Mutations in an antibody Fv designed against a Siminovitchia DUF309 protein

The target was a DUF309 domain-containing protein from Siminovitchia. The site was largely helical and combined nonpolar side chains with several basic ones.

Target sequence: MIYPFSYIQFLCHFHGDRDYFECHEVLEEHWKKSGMERSSIWVGLIQVAASLYHYRRGNMRGAVKLLTRALESLSKKRSELHALGINYSQLMEILQKSLKHMKKSRLYTAIDLPIQDAELLVICKERVRRHGSSWGRLDDVWDEGIVHKHLAKTHEKKTVIQPKQ

Starting Fv: VH: EVQLVESGGGLVQPGRSLRLSCAASGFTFSDYIMHWARQVPGKGLEWVSGISWDEKSTEYADSVKGRFAMSRDNAKNSLYLEMNSLRTEDTALYYCAKDDFSLIEGYDYTLDVWGQGTTVTVSS VL: DIQMTQSPSSLSASVGDRVTITCRASQSDDNDVSWYQQKPGKAPKLLINSDNILASGVPPWFSGSGSGTDFTLTISSLQPEDFATYYCQQYYIYLFTFGQGTKVEIK

Modelled complex:
Amino acid sequence: MIYPFSYIQFLCHFHGDRDYFECHEVLEEHWKKSGMERSSIWVGLIQVAASLYHYRRGNMRGAVKLLTRALESLSKKRSELHALGINYSQLMEILQKSLKHMKKSRLYTAIDLPIQDAELLVICKERVRRHGSSWGRLDDVWDEGIVHKHLAKTHEKKTVIQPKQ
Amino acid sequence: EVQLVESGGGLVQPGRSLRLSCAASGFTFSDYIMHWARQVPGKGLEWVSGISWDEKSTEYADSVKGRFAMSRDNAKNSLYLEMNSLRTEDTALYYCAKDDFSLIEGYDYTLDVWGQGTTVTVSS
Amino acid sequence: DIQMTQSPSSLSASVGDRVTITCRASQSDDNDVSWYQQKPGKAPKLLINSDNILASGVPPWFSGSGSGTDFTLTISSLQPEDFATYYCQQYYIYLFTFGQGTKVEIK
Repeated sequence: MIYPFSYIQFLCHFHGDRDYFECHEVLEEHWKKSGMERSSIWVGLIQVAASLYHYRRGNMRGAVKLLTRALESLSKKRSELHALGINYSQLMEILQKSLKHMKKSRLYTAIDLPIQDAELLVICKERVRRHGSSWGRLDDVWDEGIVHKHLAKTHEKKTVIQPKQ
Repeated sequence: EVQLVESGGGLVQPGRSLRLSCAASGFTFSDYIMHWARQVPGKGLEWVSGISWDEKSTEYADSVKGRFAMSRDNAKNSLYLEMNSLRTEDTALYYCAKDDFSLIEGYDYTLDVWGQGTTVTVSS
Repeated sequence: DIQMTQSPSSLSASVGDRVTITCRASQSDDNDVSWYQQKPGKAPKLLINSDNILASGVPPWFSGSGSGTDFTLTISSLQPEDFATYYCQQYYIYLFTFGQGTKVEIK
């Protein structure tokens, strides 16, 4: 099966460098080109990444809000998740567990999406390896540029316009 | 400075048509969801319609559905509202507004910049 | 259909007073509301977004709180420039809904 390149980039950032801000950027660009439906699977996947972005930064309210929205949306997307090479039942279980940890204010722990398409997994792991990272790291490298990527943008004076990054 | 400037309002008879325009500046217009809202003089705010970045998705309040058509021209940084079969109840100040929606921040649809409005009066 | 009911519809207050405006949604959801200020003859202005974050340039004596169906805008120390009409707004299932407004007047 041929997957959108932005989706492959999303998976590589999500499991490789854990750059959740970049996960959001690459998949949001794809979502805009695909018709910008609020109910789309792309919004659900973006919200998973955005939730982990906030979780790692200690914003528990934002993390819980976004993951709750993602669960509500993605729970209705069994066939679409299958078409993206993701195991639906395992995804729901992983996300619900992460949500429970967030609500108990437990420290951030990375998660891996349950990719069931072996060819997709090989492609993504090879791409992560070529870019100098390792797939499925449990411990995030503390890189202030990645963890606080949004704050670098917010040091500019905010106006009534919200930049996409 | 972000600016939204509405135009095209006026006095029209019931059953006639009118087209409103909104000129946007100071931001990348094509990156944002845009809206129309209205306010009957001395009354509250009422949402009218919203349109996606690429114009492929539009939503309308029930009170105007089937009569109003919203569109945009990203090359001209312009938003439009075509109002057909106007009724006296459509008399209002019409505002153009920019959506503050953000997937990464988790902001819900919020209207962060408003124009000054253009008045539509529907009367015999 | 979501309906937003603000309370009170109007109030009179003095400079320095603590002012509380409430907004009730007819249905519960996980989203907070946004708050807008409108002065006579002016366009509405965003005060607080749906995550209770103050919009740019909004003074720190404004705050938002609440969850579920009940939401509150608080002005901790009313200033002369804060006499205005205030609206809550919620987005639910592709529809924007405004409250009917609360007018804050000089006592």

Binder residues are labelled heavy or light, and numbering is sequential along each chain. Initially, CDR-H3 lay against target F21, H24, E28, W31, I46, A50 and Y53, and CDR-H2 against target W31, K32 and M36. Binder aspartates paired with target R61, K65 and R69, and binder tyrosines rested on target R38. All structures and outcomes were computed predictions, unverified by experiment. Each mutant was made from, and compared with, the best design so far, called the template.

1. According to the prediction, heavy F101A + heavy D108W + light N52W made the binder worse at holding the target. Heavy F101 had rested on target W31, heavy D108 had formed a salt bridge with target R69, and light N52 had grazed target R61. The mutant could not be placed reliably. Losing aromatic packing or a charge pair may have contributed, but the effects were inseparable.

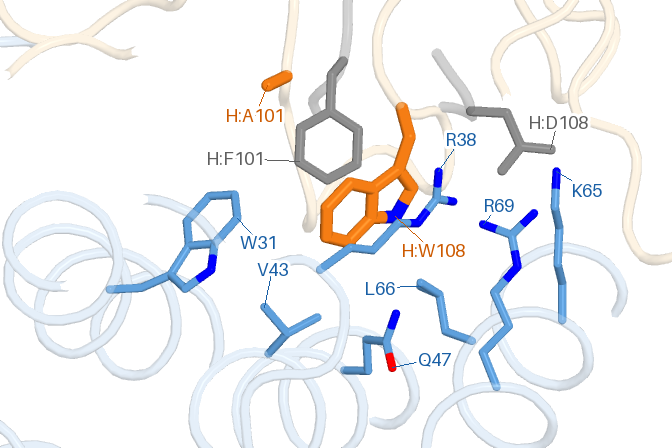
Heavy F101A + heavy D108W near target W31, R38 and R69, with old side chains gray, new ones orange and target residues blue. Here and below, any dashes link polar atoms that lie close in one sampled model; the discussion ignores those that don't recur across predictions.

2. Heavy I104L was a probable gain in predicted affinity. Leucine kept this CDR-H3 position's packing against target F21, H24, A50 and Y53 and its backbone hydrogen bond to target H54, while the pose shifted. Branching farther from the backbone may have fitted this largely aromatic pocket better. This mutant became the template.

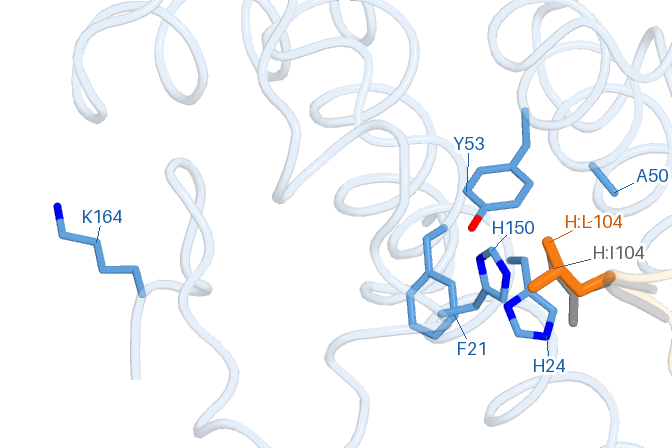
Heavy I104L among target F21, H24, A50 and Y53.

3. For heavy Y109F + light Y91R, computed affinity declined sharply. In the template, heavy Y109 hydrogen-bonded to target R38, which light Y91 only brushed. No dependable pose emerged. The mutations removed a hydroxyl and put a positive charge near that arginine, and either could have been responsible.

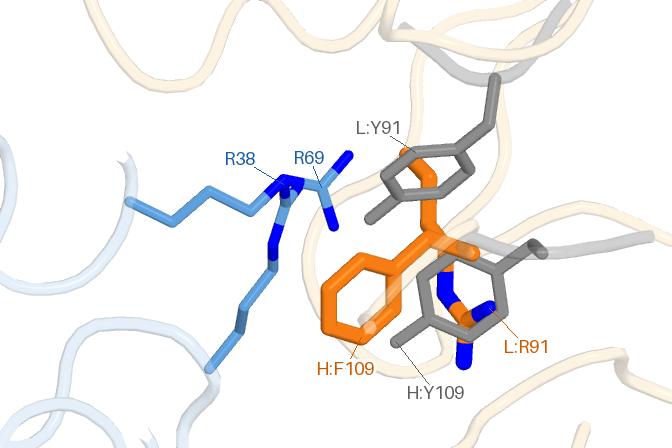
Heavy Y109F + light Y91R with target R38 and R69.

4. The affinity of heavy L104Q was estimated to be far below the template's. Leucine had occupied the pocket of target F21, H24, A50 and Y53, whereas the glutamine mutant's placement was uncertain. A polar amide was probably costly to bury there.

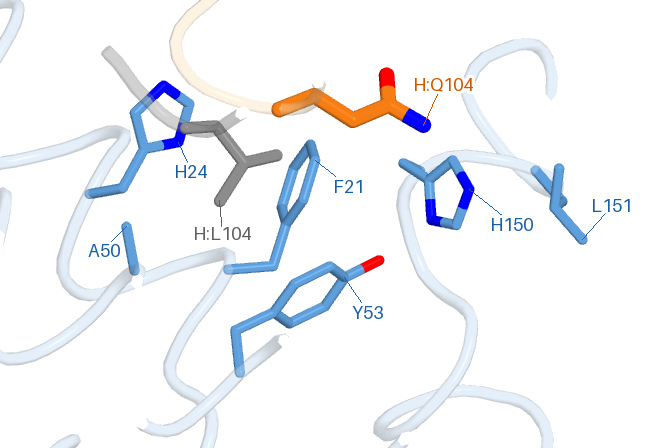
Heavy L104Q, overlaid on the template pose, with target F21, H24, A50 and Y53.

5. Heavy Y109H was predicted to weaken the binder's hold. Tyrosine had hydrogen-bonded to target R38, but no trustworthy contacts could be assigned to histidine. Whether that bond or the change of ring mattered was unclear.

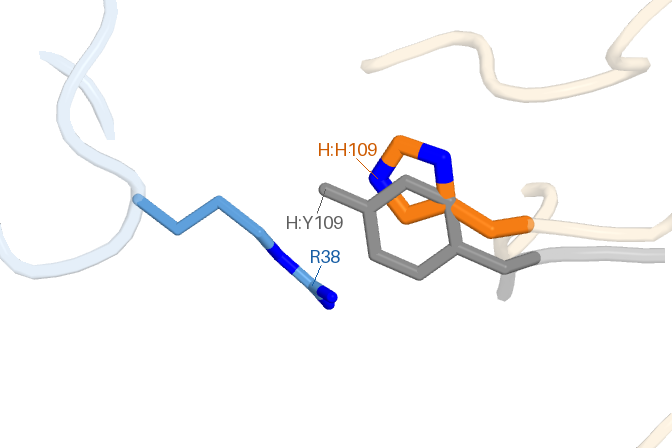
Heavy Y109H beside target R38.

6. Heavy D31W + light Y91E probably brought a large loss in modelled affinity. The original residues had made only glancing contact with target K32 and R38, respectively, and the mutant had no convincing pose. Such marginal contacts did not explain the size of the loss.

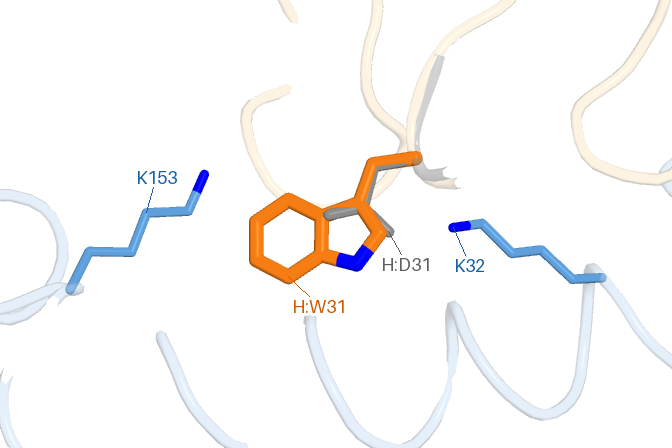
Heavy D31W, overlaid on the template pose, with target K32 and K153.

7. With heavy Y109K + light D30H, predicted affinity fell steeply. Heavy Y109 had bonded to target R38, and light D30 had sat near the like-charged target E72. The new contacts were unresolved. Repulsion between lysine and target R38 was plausible, though a cost from the histidine could not be excluded.

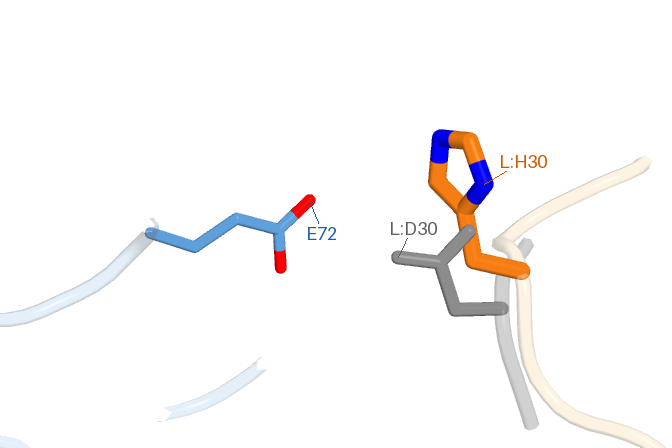
Light D30H, overlaid on the template pose, with target E72.

8. For heavy L104R + light Y91F, estimated affinity was much lower than the template's. Heavy L104 had filled the aromatic pocket and light Y91 had skimmed target R38, but the mutant could not be positioned with confidence. Burying a charge was the likelier cause, in keeping with mutant 4, although the arginine was not tested alone.

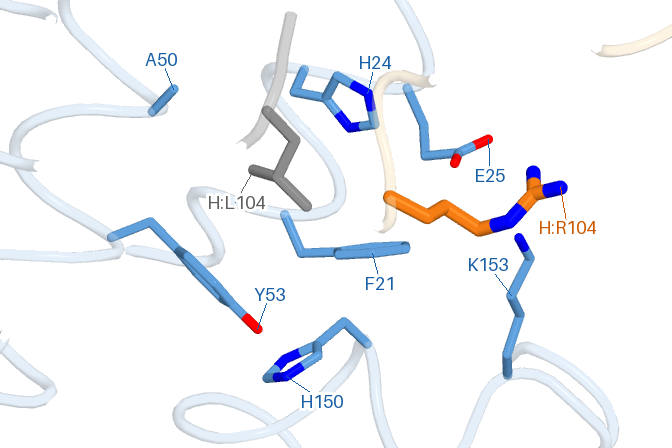
Heavy L104R, overlaid on the template pose, with target F21, H24, E25 and Y53.

9. In the prediction, heavy S52T + heavy Y109N + light D30S made the binder far better at holding the target. The pose shifted, and none of the new residues kept a steady target contact. A faint touch on target M36, the hydrogen bond to target R38 and the like-charge approach to target E72 were lost, respectively. Relief of repulsion may have helped, but no mutation could be credited alone. The heavy Y109 bond was evidently dispensable in this combination. All three mutations were carried forward.

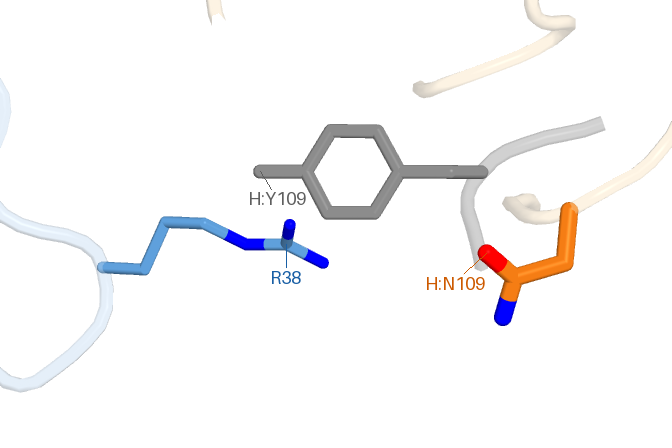
Heavy Y109N beside target R38.

10. Heavy S30N + heavy E105N was read as a large loss in expected affinity. Heavy S30 had lacked a persistent contact, and heavy E105 had lightly touched target H54, L66 and H150. The mutant gave no reliable pose. The glutamate may have supported CDR-H3 or complemented the basic site, but the contacts left this open.

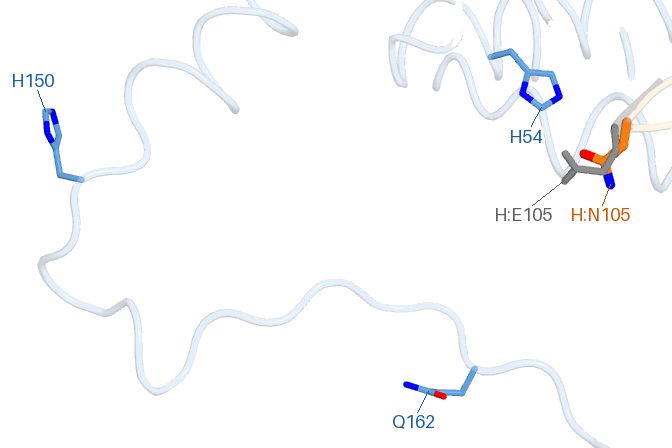
Heavy E105N with target H54, H150 and Q162.

11. For light D51E + light I53F + light S56A, modelled affinity dropped greatly. Of these CDR-L2 residues, only light D51 had engaged the target steadily, through a salt bridge with target K65. The mutant's arrangement was uncertain. Glutamate preserved the charge, so its extra length or the accompanying mutations presumably interfered.

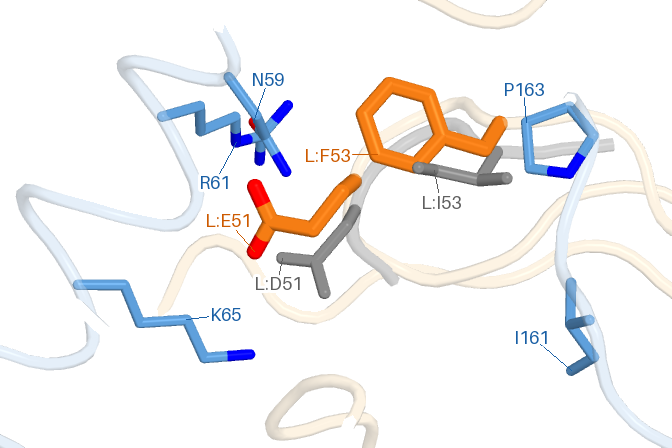
Light D51E + light I53F, overlaid on the template pose, with target N59, R61 and K65.

12. Heavy L103S had an estimated affinity far below that of the template. Leucine had nestled against target E28, W31 and I46, and no secure placement was found with serine. A small polar side chain probably could not replace that packing.

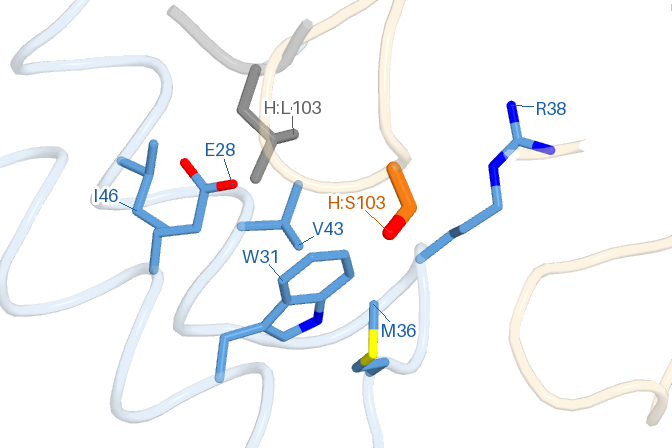
Heavy L103S, overlaid on the template pose, with target E28, W31 and I46.

13. Heavy W53F + light Y91S was predicted to strengthen the binder's hold. Tryptophan had lain against target W31 and M36, and in a shifted pose phenylalanine reached target K32 as well. Light position 91 had no steady contact before or after. Elsewhere, heavy T52 gained packing on target M36, heavy E105 a backbone hydrogen bond to target K65, and light D32 a salt bridge with target R69. Salt bridges from heavy D31 to target K32 and heavy D108 to target R69 disappeared. The smaller side chains may have let the Fv settle more favorably, and both entered the template.

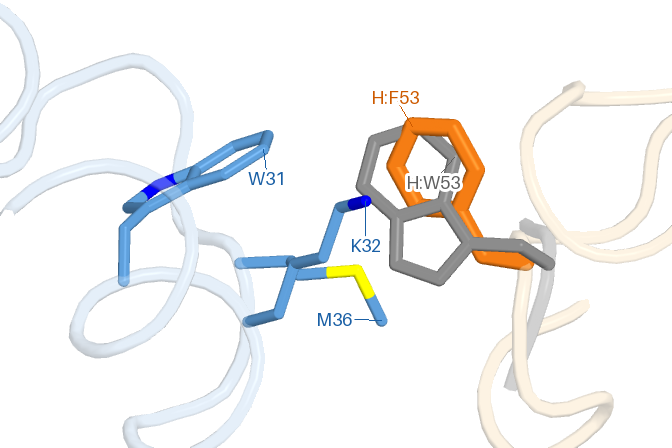
Heavy W53F with target W31, K32 and M36, the earlier binder overlaid on the new pose.

14. Light Y92N probably caused a large loss in computed affinity. This CDR-L3 tyrosine had leaned on target R69, whereas asparagine made no lasting contact. The broad ring likely offered the arginine a packing surface that a short amide could not.

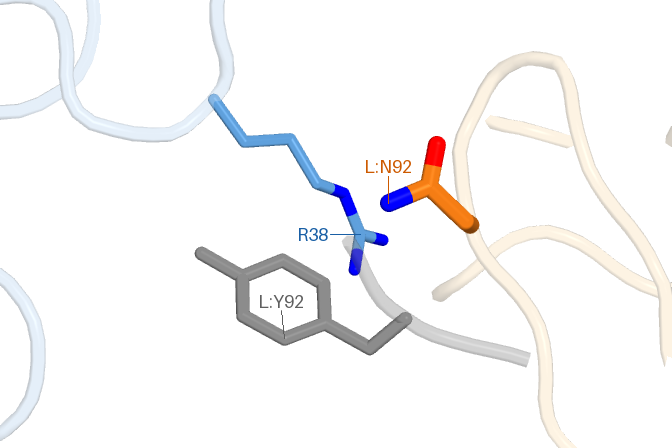
Light Y92N with target R38, the earlier binder overlaid on the new pose.

15. For heavy S57Y, predicted affinity declined. Neither residue engaged the target consistently. Heavy D108 regained its salt bridge with target R69 and heavy N109 gained a hydrogen bond to target R38, so the contacts did not account for the decline.

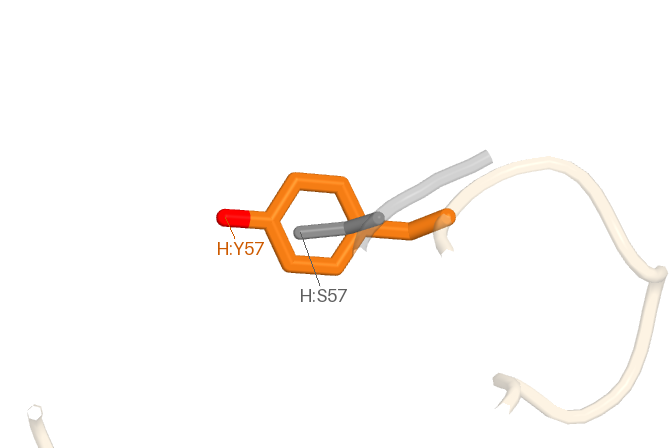
Heavy S57Y, with no target residue close enough to draw.

16. The affinity of heavy Y107T was estimated to be close to the template's. Both side chains merely grazed target K65, suggesting that the ring contributed little. The pose shifted, losing the salt bridge from light D32 to target R69 and the backbone hydrogen bonds from heavy E105 to target K65 and light D51 to target R61, without evident net cost. The template was retained.

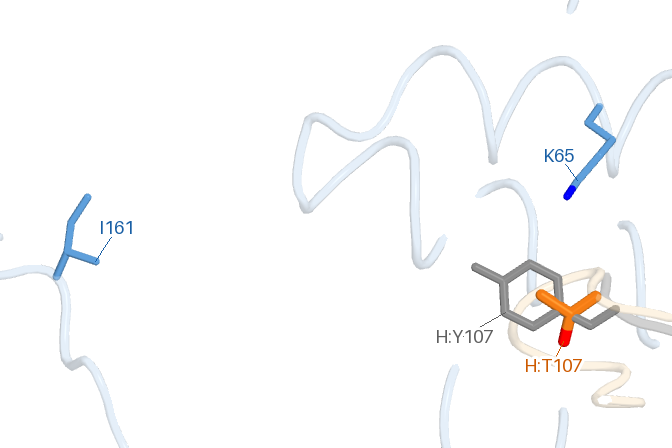
Heavy Y107T with target K65 and I161.

17. According to the prediction, heavy S57Y + light Y92N left the binder far worse at holding the target. In a shifted pose, heavy Y57 packed against target G35 and hydrogen-bonded to its backbone, while light position 92 again lost target R69. Given mutant 14, that loss probably dominated.

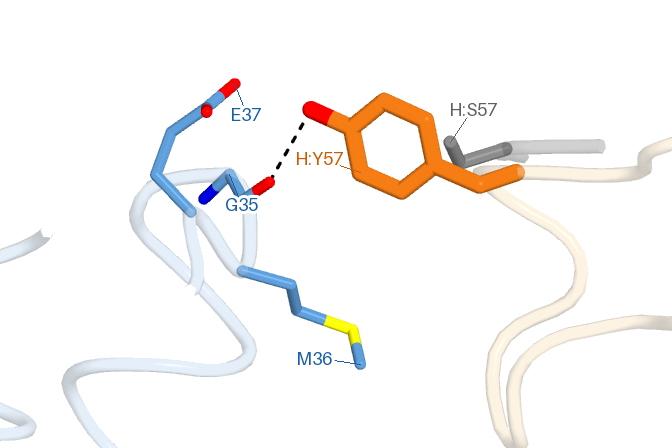
Heavy S57Y with target G35, M36 and E37.

The best design was mutant 13, predicted to bind far better than the starting Fv. It carried heavy S52T + W53F + I104L + Y109N and light D30S + Y91S.

Final Fv: VH: EVQLVESGGGLVQPGRSLRLSCAASGFTFSDYIMHWARQVPGKGLEWVSGITFDEKSTEYADSVKGRFAMSRDNAKNSLYLEMNSLRTEDTALYYCAKDDFSLLEGYDNTLDVWGQGTTVTVSS VL: DIQMTQSPSSLSASVGDRVTITCRASQSDSNDVSWYQQKPGKAPKLLINSDNILASGVPPWFSGSGSGTDFTLTISSLQPEDFATYYCQQSYIYLFTFGQGTKVEIK

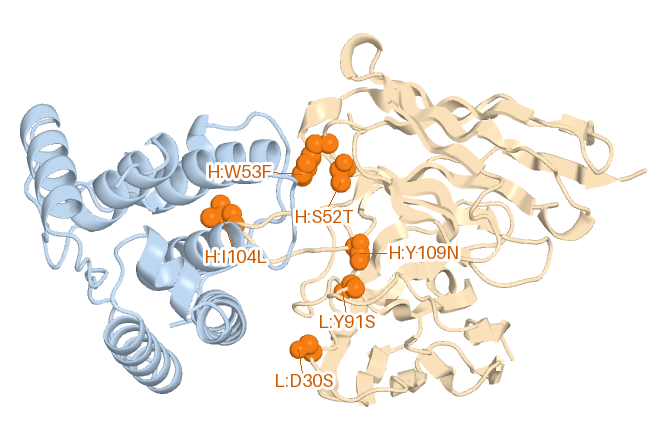
The final complex, with the target pale blue, the binder pale orange and side chains that differ from the start as orange spheres.

Overall, the predictions favored a nonpolar CDR-H3 core, with heavy L104 in the pocket of target F21, H24, A50 and Y53, and heavy L103 against target E28, W31 and I46. Aromatic rings surrounded this core: heavy F101 on target W31, heavy F53 on target W31, K32 and M36, and light Y92 on target R69. Of these, only light Y92 was tested alone. Acidic residues met the basic part of the site, with heavy D108, light D32 and light D51 pairing with target R38, R69 and K65, respectively. Small neutral residues at light 30, light 91 and heavy 109 were favored, although only as parts of combinations. The predictions disfavored polar replacements at heavy 103 or 104, loss of the ring at light 92, and tyrosine at heavy 57, even when new contacts appeared.